Engineering a nanobody against the Yersinia ruckeri alkaline proteinase inhibitor

The target is the alkaline proteinase inhibitor of Yersinia ruckeri. The site is a largely nonpolar surface where a helix meets several strands, bordered by loops and a few charged side chains.

Target sequence: SSLVLPKVGDLSGQWQLQLNVSGAKICDIELKNTPITPDLIWHASGDTDCLSQLLGSAPQGWRPTPDGIMLTDETGSAVAFFERAQNGYENTLPDDAGVIVLRRVQE

Starting nanobody sequence: EVQLVESGGGLVQPGRSLTLSCAASGSISSFNWVGWYRQAPGKQRELVAAIAAVFTTDADSVKGRFTISRDNAKNSIYLQMNSLRPEDTALYYCARYELSRRRFRYWGQGTQVTVSS

The two are predicted to dock like this:
Amino acid sequence: SSLVLPKVGDLSGQWQLQLNVSGAKICDIELKNTPITPDLIWHASGDTDCLSQLLGSAPQGWRPTPDGIMLTDETGSAVAFFERAQNGYENTLPDDAGVIVLRRVQE
Amino acid sequence: EVQLVESGGGLVQPGRSLTLSCAASGSISSFNWVGWYRQAPGKQRELVAAIAAVFTTDADSVKGRFTISRDNAKNSIYLQMNSLRPEDTALYYCARYELSRRRFRYWGQGTQVTVSS
Repeated sequence: SSLVLPKVGDLSGQWQLQLNVSGAKICDIELKNTPITPDLIWHASGDTDCLSQLLGSAPQGWRPTPDGIMLTDETGSAVAFFERAQNGYENTLPDDAGVIVLRRVQE
Repeated sequence: EVQLVESGGGLVQPGRSLTLSCAASGSISSFNWVGWYRQAPGKQRELVAAIAAVFTTDADSVKGRFTISRDNAKNSIYLQMNSLRPEDTALYYCARYELSRRRFRYWGQGTQVTVSS
């Protein structure tokens, strides 16, 4: 099929988080295909210091949603939500003040 | 539960500078983003600038004139406002941005900035 719906296997891999401003630090994060809770939450890991600085806490889990990707703690509690966009996934700050972009690392 | 208290507002002439402070009653290390909002009479609140740890952003309307900064040791967020204009007159608030819900939470009473000759 030419249409592939977002699934855990389609979204797992190496990603980067970056505030869309000049010179912003890039935080590496891996979205793993390994479940924490079957069919609900999968493991995430990465640059803990960078992720904590950008997001307030370093996510340890993730899940796909119909409209994006939710990064979570190890119990599945929400840390940050990223809505599907043209160039990956985004958390848009209000009033066009900036965008935090979750983008797949190209090999 | 963390409280946010704004201070540093006042009456100033156009072209002058002010520094606003936002003091938290507890640790802000668990916050993702904290921002400054302003609300002029008859207008909706608008984001002015926001900061996480070392990451910052600001609104186009104040770009180049306002600078946000953070002092984790003092649990405080600052807004340096330069080249003030009458249209910057507003009640200024600090607030926490929730990345999971994509909305701001915790509104203090604000600090009034009035730019007038």

All structures and outcomes described here are computed predictions, plausible but untested by experiment. Numbering is sequential along each chain and follows no antibody convention.

At the start, binder Trp33 in CDR1, the first hypervariable loop, rests on target Leu19, Leu93 and Ile100. Binder Phe55 in CDR2 lies against target Leu19, Lys25, Gln53 and Leu54, while CDR3 covers the strands and target Pro94. Each trial modifies the best design so far, called the incumbent, and is compared with it.

Trial 1 combines A53D and S100E, and the variant is predicted to bind the target more weakly. Binder Ala53 originally touches target Gln53, and binder Ser100 touches target Ala78. Neither partner offers a positive charge to a new carboxylate, but the variant cannot be placed reliably on the target, so the cause is uncertain. The starting design stays.

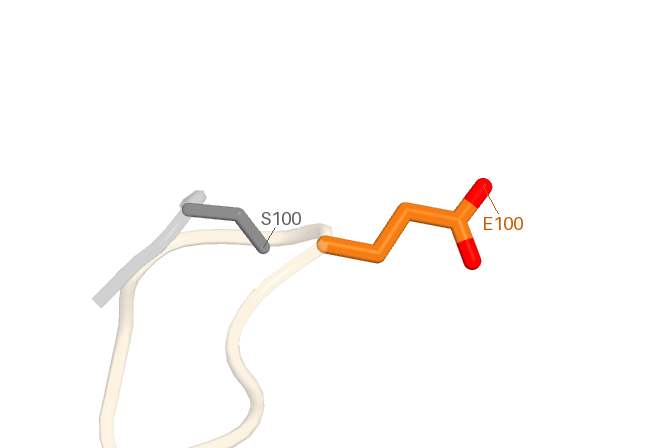
S100E is shown with the old binder laid onto the new pose, the old side chain gray and the new one orange; target residues, blue in other close-ups, are too distant to draw. Only one of the repeated predictions is pictured each time, with dashes for its possible hydrogen bonds; some don't hold up in repeat predictions, and the text doesn't count them.

Trial 2 makes L99Y in CDR3, and the binder loses a great deal of predicted affinity. Its Leu99 fits among target Leu55, Ala80 and Ile100, with backbone hydrogen bonds to target Phe81 and Asn91. The tyrosine version yields no dependable pose. Probably the longer, polar-tipped ring cannot fit this nonpolar space without displacing the backbone, and leucine is retained.

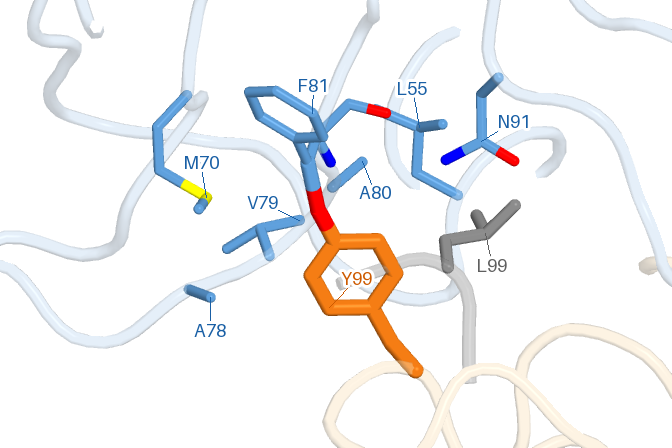
L99Y is shown among target residues including Leu55, Ala80, Phe81 and Asn91.

In trial 3, introducing T56Y is expected to leave binding about the same. Either side chain at this CDR2 position only grazes target Leu19 and Val21, so the ring appears to bury little useful surface. Some contacts shift elsewhere, and the replacement is not adopted.

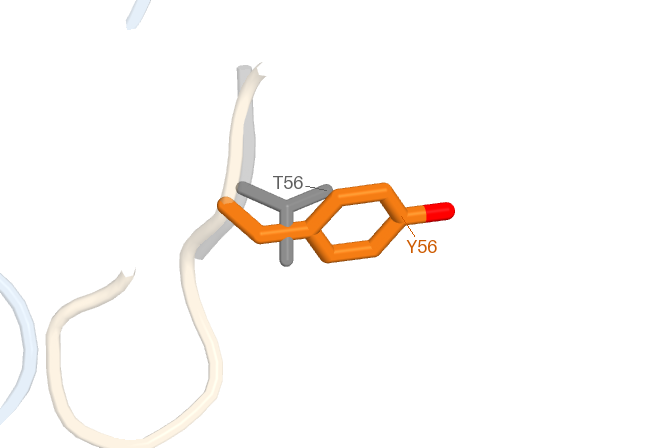
T56Y is shown with no target residue near enough to draw.

Engineered into the incumbent in trial 4, N32Y loosens predicted binding. Binder Asn32 lies against target Leu55 and hydrogen bonds to its backbone. Tyrosine may be too bulky beside the helix, although its placement is too uncertain to confirm this. Asparagine stays.

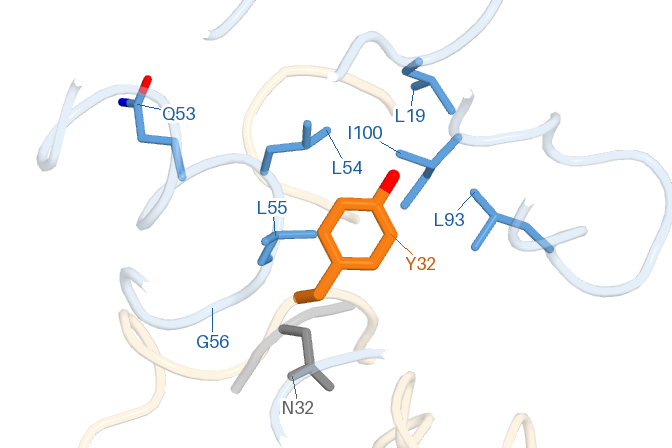
N32Y is shown with target Leu19, Gln53 to Gly56, Leu93 and Ile100.

Trial 5 pairs W33L with F55Q, and in the model the variant probably binds more weakly. The replacements remove two aromatic rings that both touch target Leu19 and together span the surface from the helix to target Leu93. Lost nonpolar packing is a reasonable explanation, but no reliable pose emerges and the two effects cannot be separated. Neither replacement is kept.

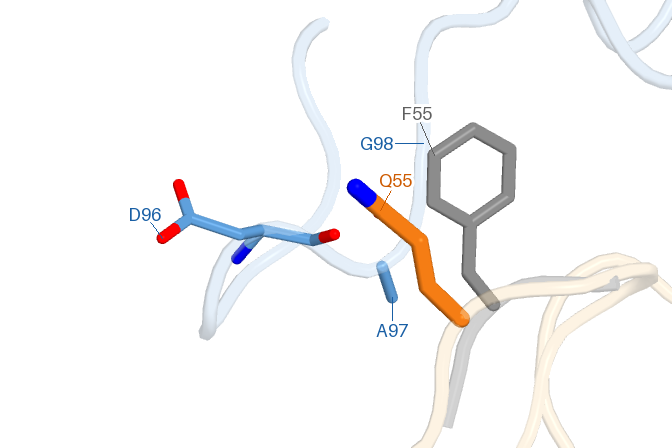
F55Q is shown near target Asp96, Ala97 and Gly98, with the old binder laid onto the new pose.

Trial 6 makes S30T and A52H, and the binder gains a great deal of predicted affinity. Binder residue 30 only brushes target Gly56, before and after. In CDR2, Ala52 hardly reaches the helix, whereas His52 rests on target Leu19 and Leu54 and hydrogen bonds to the Leu54 backbone. Binder Phe55 also picks up target Val21 and Ala24, while binder Asn32 and Trp33 give up their hydrogen bonds to the helix.

Histidine offers a flat packing face and a polar nitrogen, a good match for exposed backbone among leucines. The contacts suggest that it contributes, though neither replacement is made alone. Both enter the incumbent.

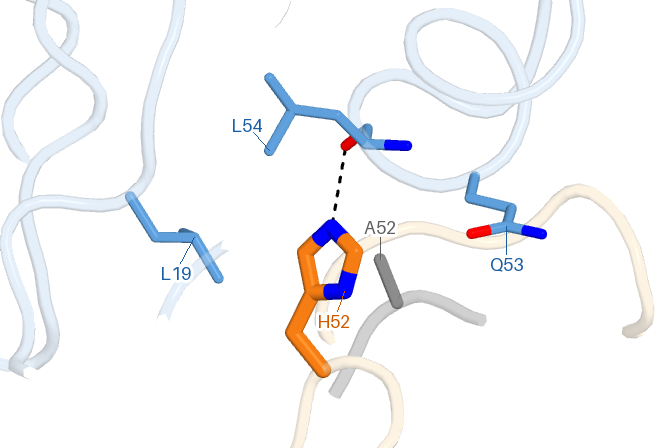
A52H is shown with target Leu19, Gln53 and Leu54.

In trial 7, introducing N32W is expected to lower binding sharply. Binder Asn32 now scarcely meets the helix, while tryptophan reaches target Leu54, Leu55, Leu93 and Ile100. However, binder Trp33 leaves target Leu19, and binder His52 loses its hydrogen bond. The new ring seems to win its contacts at its neighbors' expense, and it is discarded.

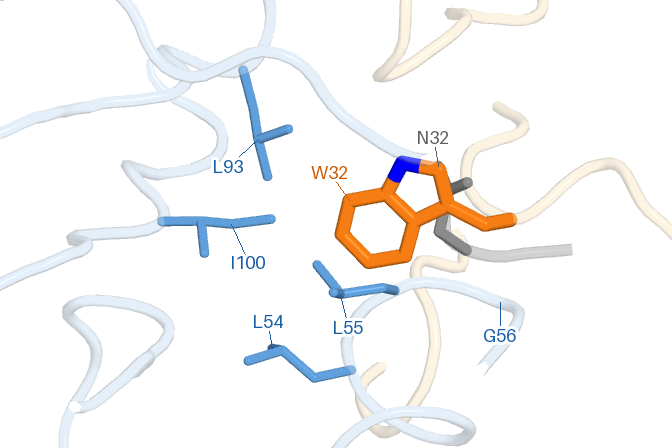
N32W is shown with target Leu54, Leu55, Gly56, Leu93 and Ile100.

Built into the incumbent in trial 8, V34M loosens modelled binding. Neither side chain has a lasting contact with the target, yet binder His52 loses both its packing and its hydrogen bond at target Leu54. Exchanging compact, branched valine for a longer chain may disturb the way the loops are supported. Valine remains.

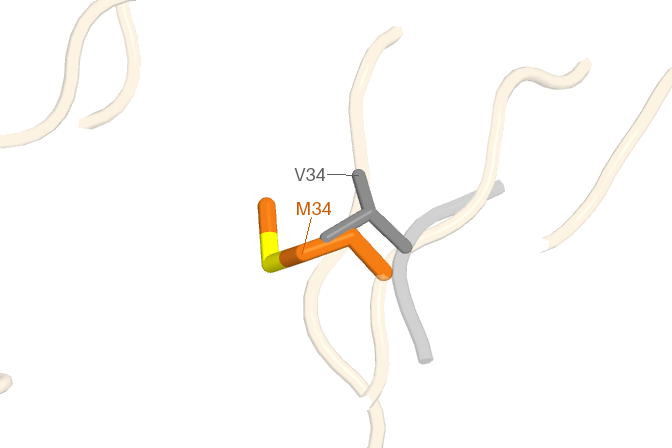
V34M is shown with no target residue within drawing distance.

Trial 9 tests S100P, and the variant is predicted to bind far more weakly, with no trustworthy pose. Binder Ser100 touches target Ala78 and directly follows binder Leu99, whose backbone bonds to the target strands. Proline restricts backbone geometry and may spoil that pairing. The incumbent stands.

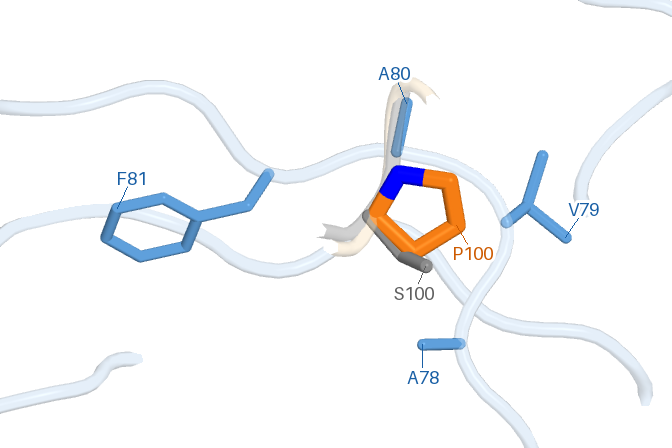
S100P is shown beside target Ala78, Val79, Ala80 and Phe81.

Trial 10 combines W33M and S100W, and the binder loses much of its computed affinity. Binder Met33 keeps target Leu93 and adds Pro94, but lacks the old ring's contacts with Leu19 and Ile100. Binder Trp100 touches target Val79 as well as Ala78, while binder Phe55 leaves target Val21 and Ala24. Either replacement could be responsible, and both are dropped.

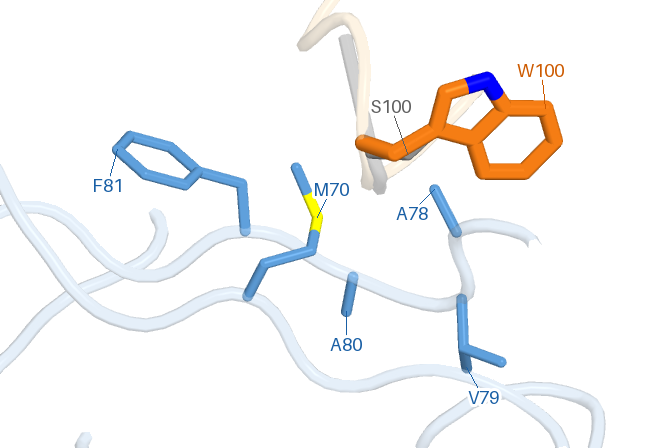
S100W is shown with target Met70 and Ala78 to Phe81.

In trial 11, introducing H52M is predicted to lower binding. Methionine settles against target Leu93 and Ile100 in place of Leu19 and Leu54, and its side chain cannot donate histidine's hydrogen bond to the helix. This suggests that nonpolar packing alone is a poor substitute at binder position 52, so histidine is kept.

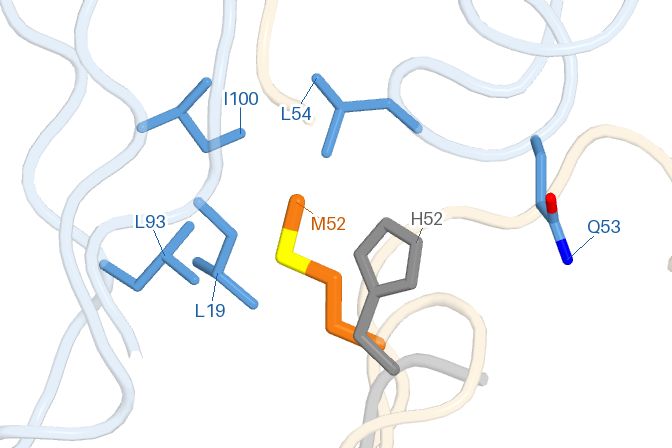
H52M is shown with target Leu19, Gln53, Leu54, Leu93 and Ile100.

Engineered into the incumbent in trial 12, W33Y tightens predicted binding. Where tryptophan covers target Leu19, Leu93 and Ile100, tyrosine lies on the loop at target Pro94 and Ala97 and hydrogen bonds to Asp95. The binder's framework Tyr37 also comes against that aspartate. A smaller ring bearing a hydroxyl seems to suit this partly polar loop, even though binder Phe55 loses target Val21 and Ala24. The replacement is carried forward.

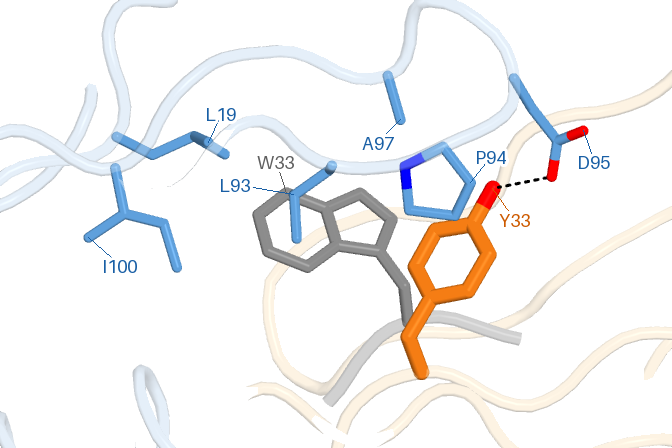
W33Y is shown with target Leu19, Leu93, Pro94, Asp95, Ala97 and Ile100.

Trial 13 makes Y97W and R102L, and all told the modelled variant probably binds more weakly. Binder Trp97 spreads beyond target Pro94 to Leu93 and Ala97, but lacks tyrosine's hydrogen bond to the backbone of target Thr92. Binder Leu102 still touches target Phe81, but cannot form arginine's salt bridge with target Glu83. The pose shifts, and binder Tyr33 loses its bond to target Asp95. Added packing apparently fails to repay these polar losses, and the pair is set aside.

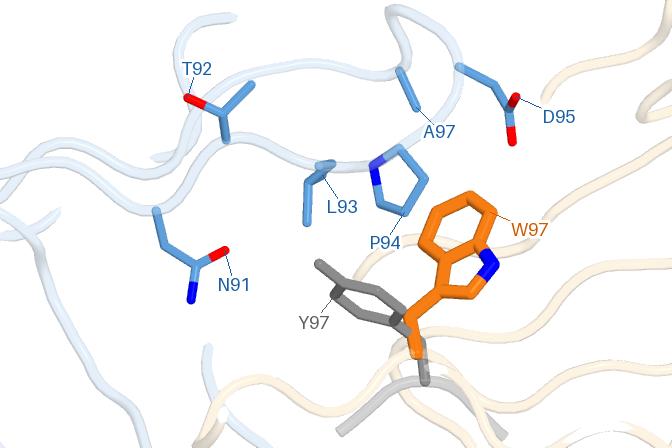
Y97W is shown with target Asn91 to Asp95 and Ala97.

Trial 14 joins N32G to V34M, and the binder suffers a large loss of predicted affinity. In this incumbent, Asn32 touches target Leu55 and hydrogen bonds to the Leu54 backbone; glycine merely skims target Gly56. Binder residue 34 still makes no regular contact, but the Tyr33 hydrogen bond and Tyr37 packing at target Asp95 disappear. V34M is unfavorable alone in trial 8 and may be part of the cause. Neither replacement is retained.

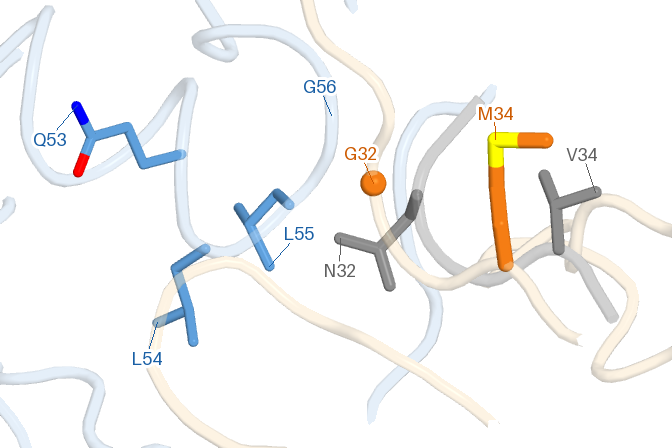
N32G and V34M are shown with target Gln53, Leu54, Leu55 and Gly56.

In trial 15, introducing S100W and F104Y probably lowers computed binding. Binder Trp100 extends from target Ala78 to Val79 and Ala80, and either ring at binder position 104 rests on target Pro94. Meanwhile binder Tyr33 loses its packing on Pro94 and its bond to Asp95. Extra bulk in CDR3 may unsettle CDR1, and the incumbent is unchanged.

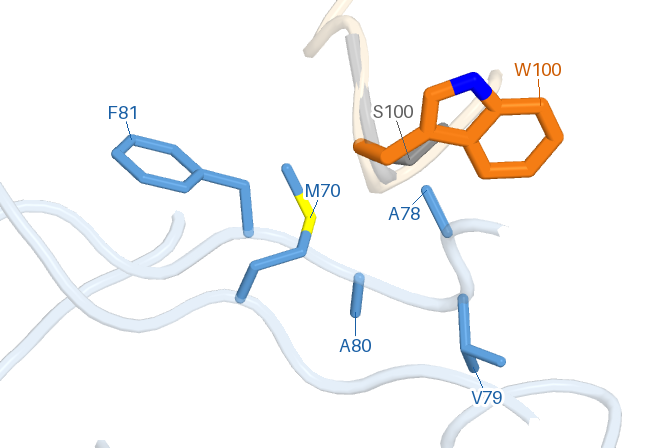
S100W is shown alongside target Met70, Ala78, Val79, Ala80 and Phe81.

Built into the incumbent in trial 16, F55Y and D58Y tighten predicted binding. Binder Phe55 by now touches target Leu19, Leu93 and Ala97, whereas Tyr55 lies against Leu19, Val21 and Ala24. Binder Tyr33 and His52 take over the contact with target Leu93, and Tyr33 adds a hydrogen bond to the backbone of target Pro94. The rings may thus share the surface more effectively. Binder residue 58 has no persistent contact in either form, but an indirect contribution cannot be excluded. Both replacements are carried forward.

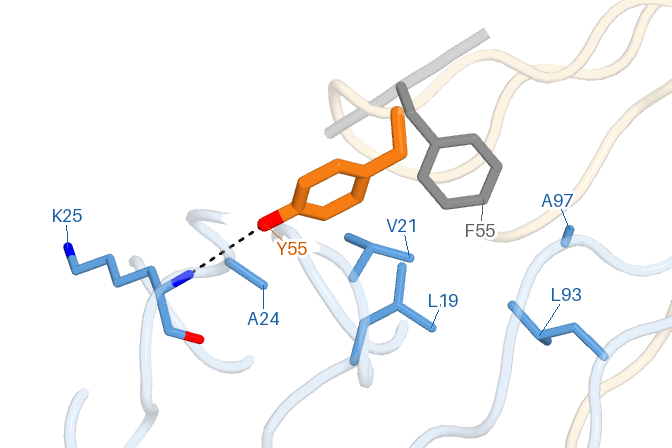
F55Y is shown with target Leu19, Val21, Ala24, Lys25, Leu93 and Ala97.

Trial 17 tests S100A, and the variant is predicted to bind much as before. Alanine touches target Ala78 just as serine does, which suggests that the hydroxyl is dispensable. With no clear gain, serine stays.

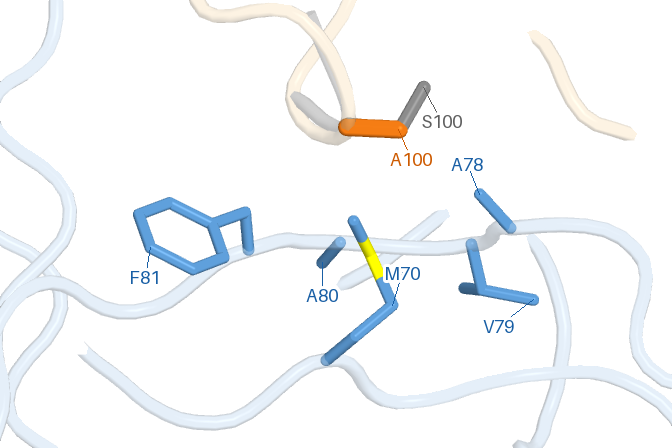
S100A is shown with target Met70 and Ala78 to Phe81.

Trial 18 combines S100A with R105Y, and the binder roughly keeps its predicted affinity. Its residue 100 again meets target Ala78, and neither arginine nor tyrosine at binder position 105 engages the target consistently. Contact changes in the other loops appear to balance out, and the pair is not adopted.

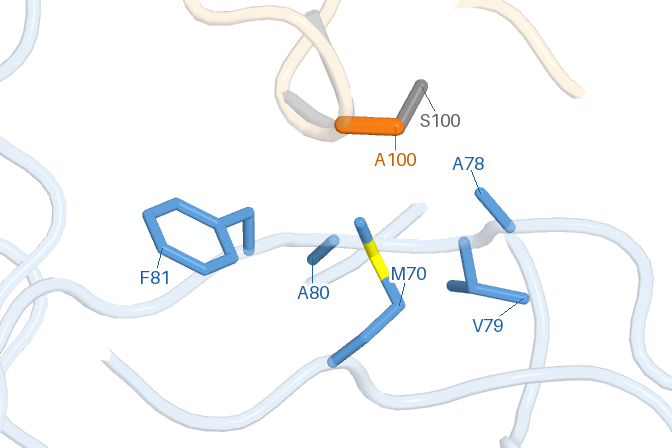
S100A is shown near target Met70, Ala78, Val79, Ala80 and Phe81.

In trial 19, introducing F31D and N32G is expected to leave binding essentially intact. Binder Asp31 reaches target Gly56, where phenylalanine has no stable contact, and binder residue 32 is marginal in either form. Glycine is therefore tolerated here, although both its partner replacement and the incumbent differ from those of trial 14. Neither change is taken up.

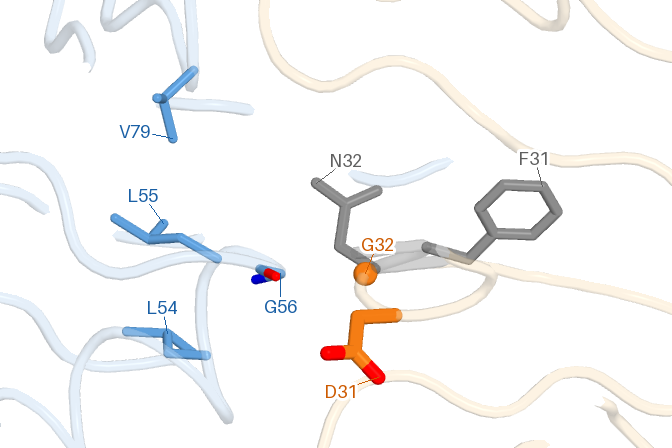
N32G and F31D are shown with target Leu54, Leu55, Gly56 and Val79.

The best design overall is the incumbent from trial 16. It carries S30T, W33Y, A52H, F55Y and D58Y, has a confidently modelled interface, and is predicted to bind far more strongly than the starting nanobody.

Final nanobody sequence: EVQLVESGGGLVQPGRSLTLSCAASGSISTFNYVGWYRQAPGKQRELVAAIHAVYTTYADSVKGRFTISRDNAKNSIYLQMNSLRPEDTALYYCARYELSRRRFRYWGQGTQVTVSS

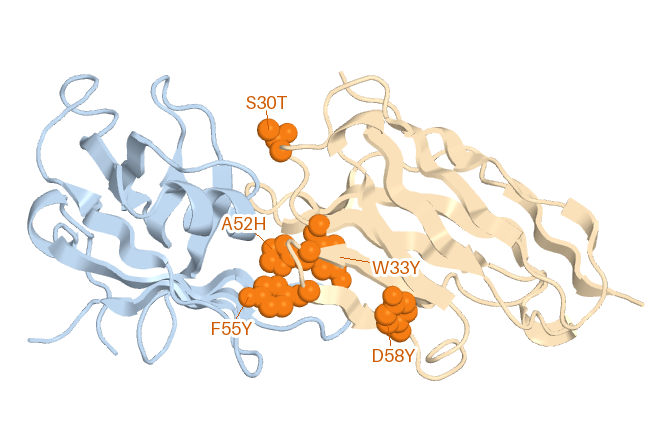
The whole final complex is shown with the target pale blue, the binder pale orange and the side chains that differ from the start as orange spheres.

Against this target, the predictions favor rings that can both pack and hydrogen bond. Tyrosine at binder position 33 serves the target loop around Pro94 and Asp95, supported by framework Tyr37 and Leu47. Histidine at binder position 52 bonds to the backbone of target Leu54 while covering Leu93 and Ile100. Tyrosine at binder position 55, favored in company with Tyr58, covers target Leu19, Val21 and Ala24.

In CDR3, the predictions favor leucine at position 99, seated among target Leu55, Ala80 and Ile100 with its backbone paired to Phe81, followed by a small serine or alanine at 100. More tentatively, they favor keeping binder Arg102 opposite target Glu83, and binder Tyr97 and Phe104 on target Pro94.

They disfavor large aromatics at binder position 32, methionine at 34 or 52, tyrosine at 99 and proline at 100. Acidic residues at 53 and 100, tryptophan at 100, and nonaromatic residues at 33 and 55 are also suspect, though tested only in pairs. In these models, a larger side chain that touches more of the target is a poor bargain when it costs the hydrogen bond to target Leu54 or Asp95.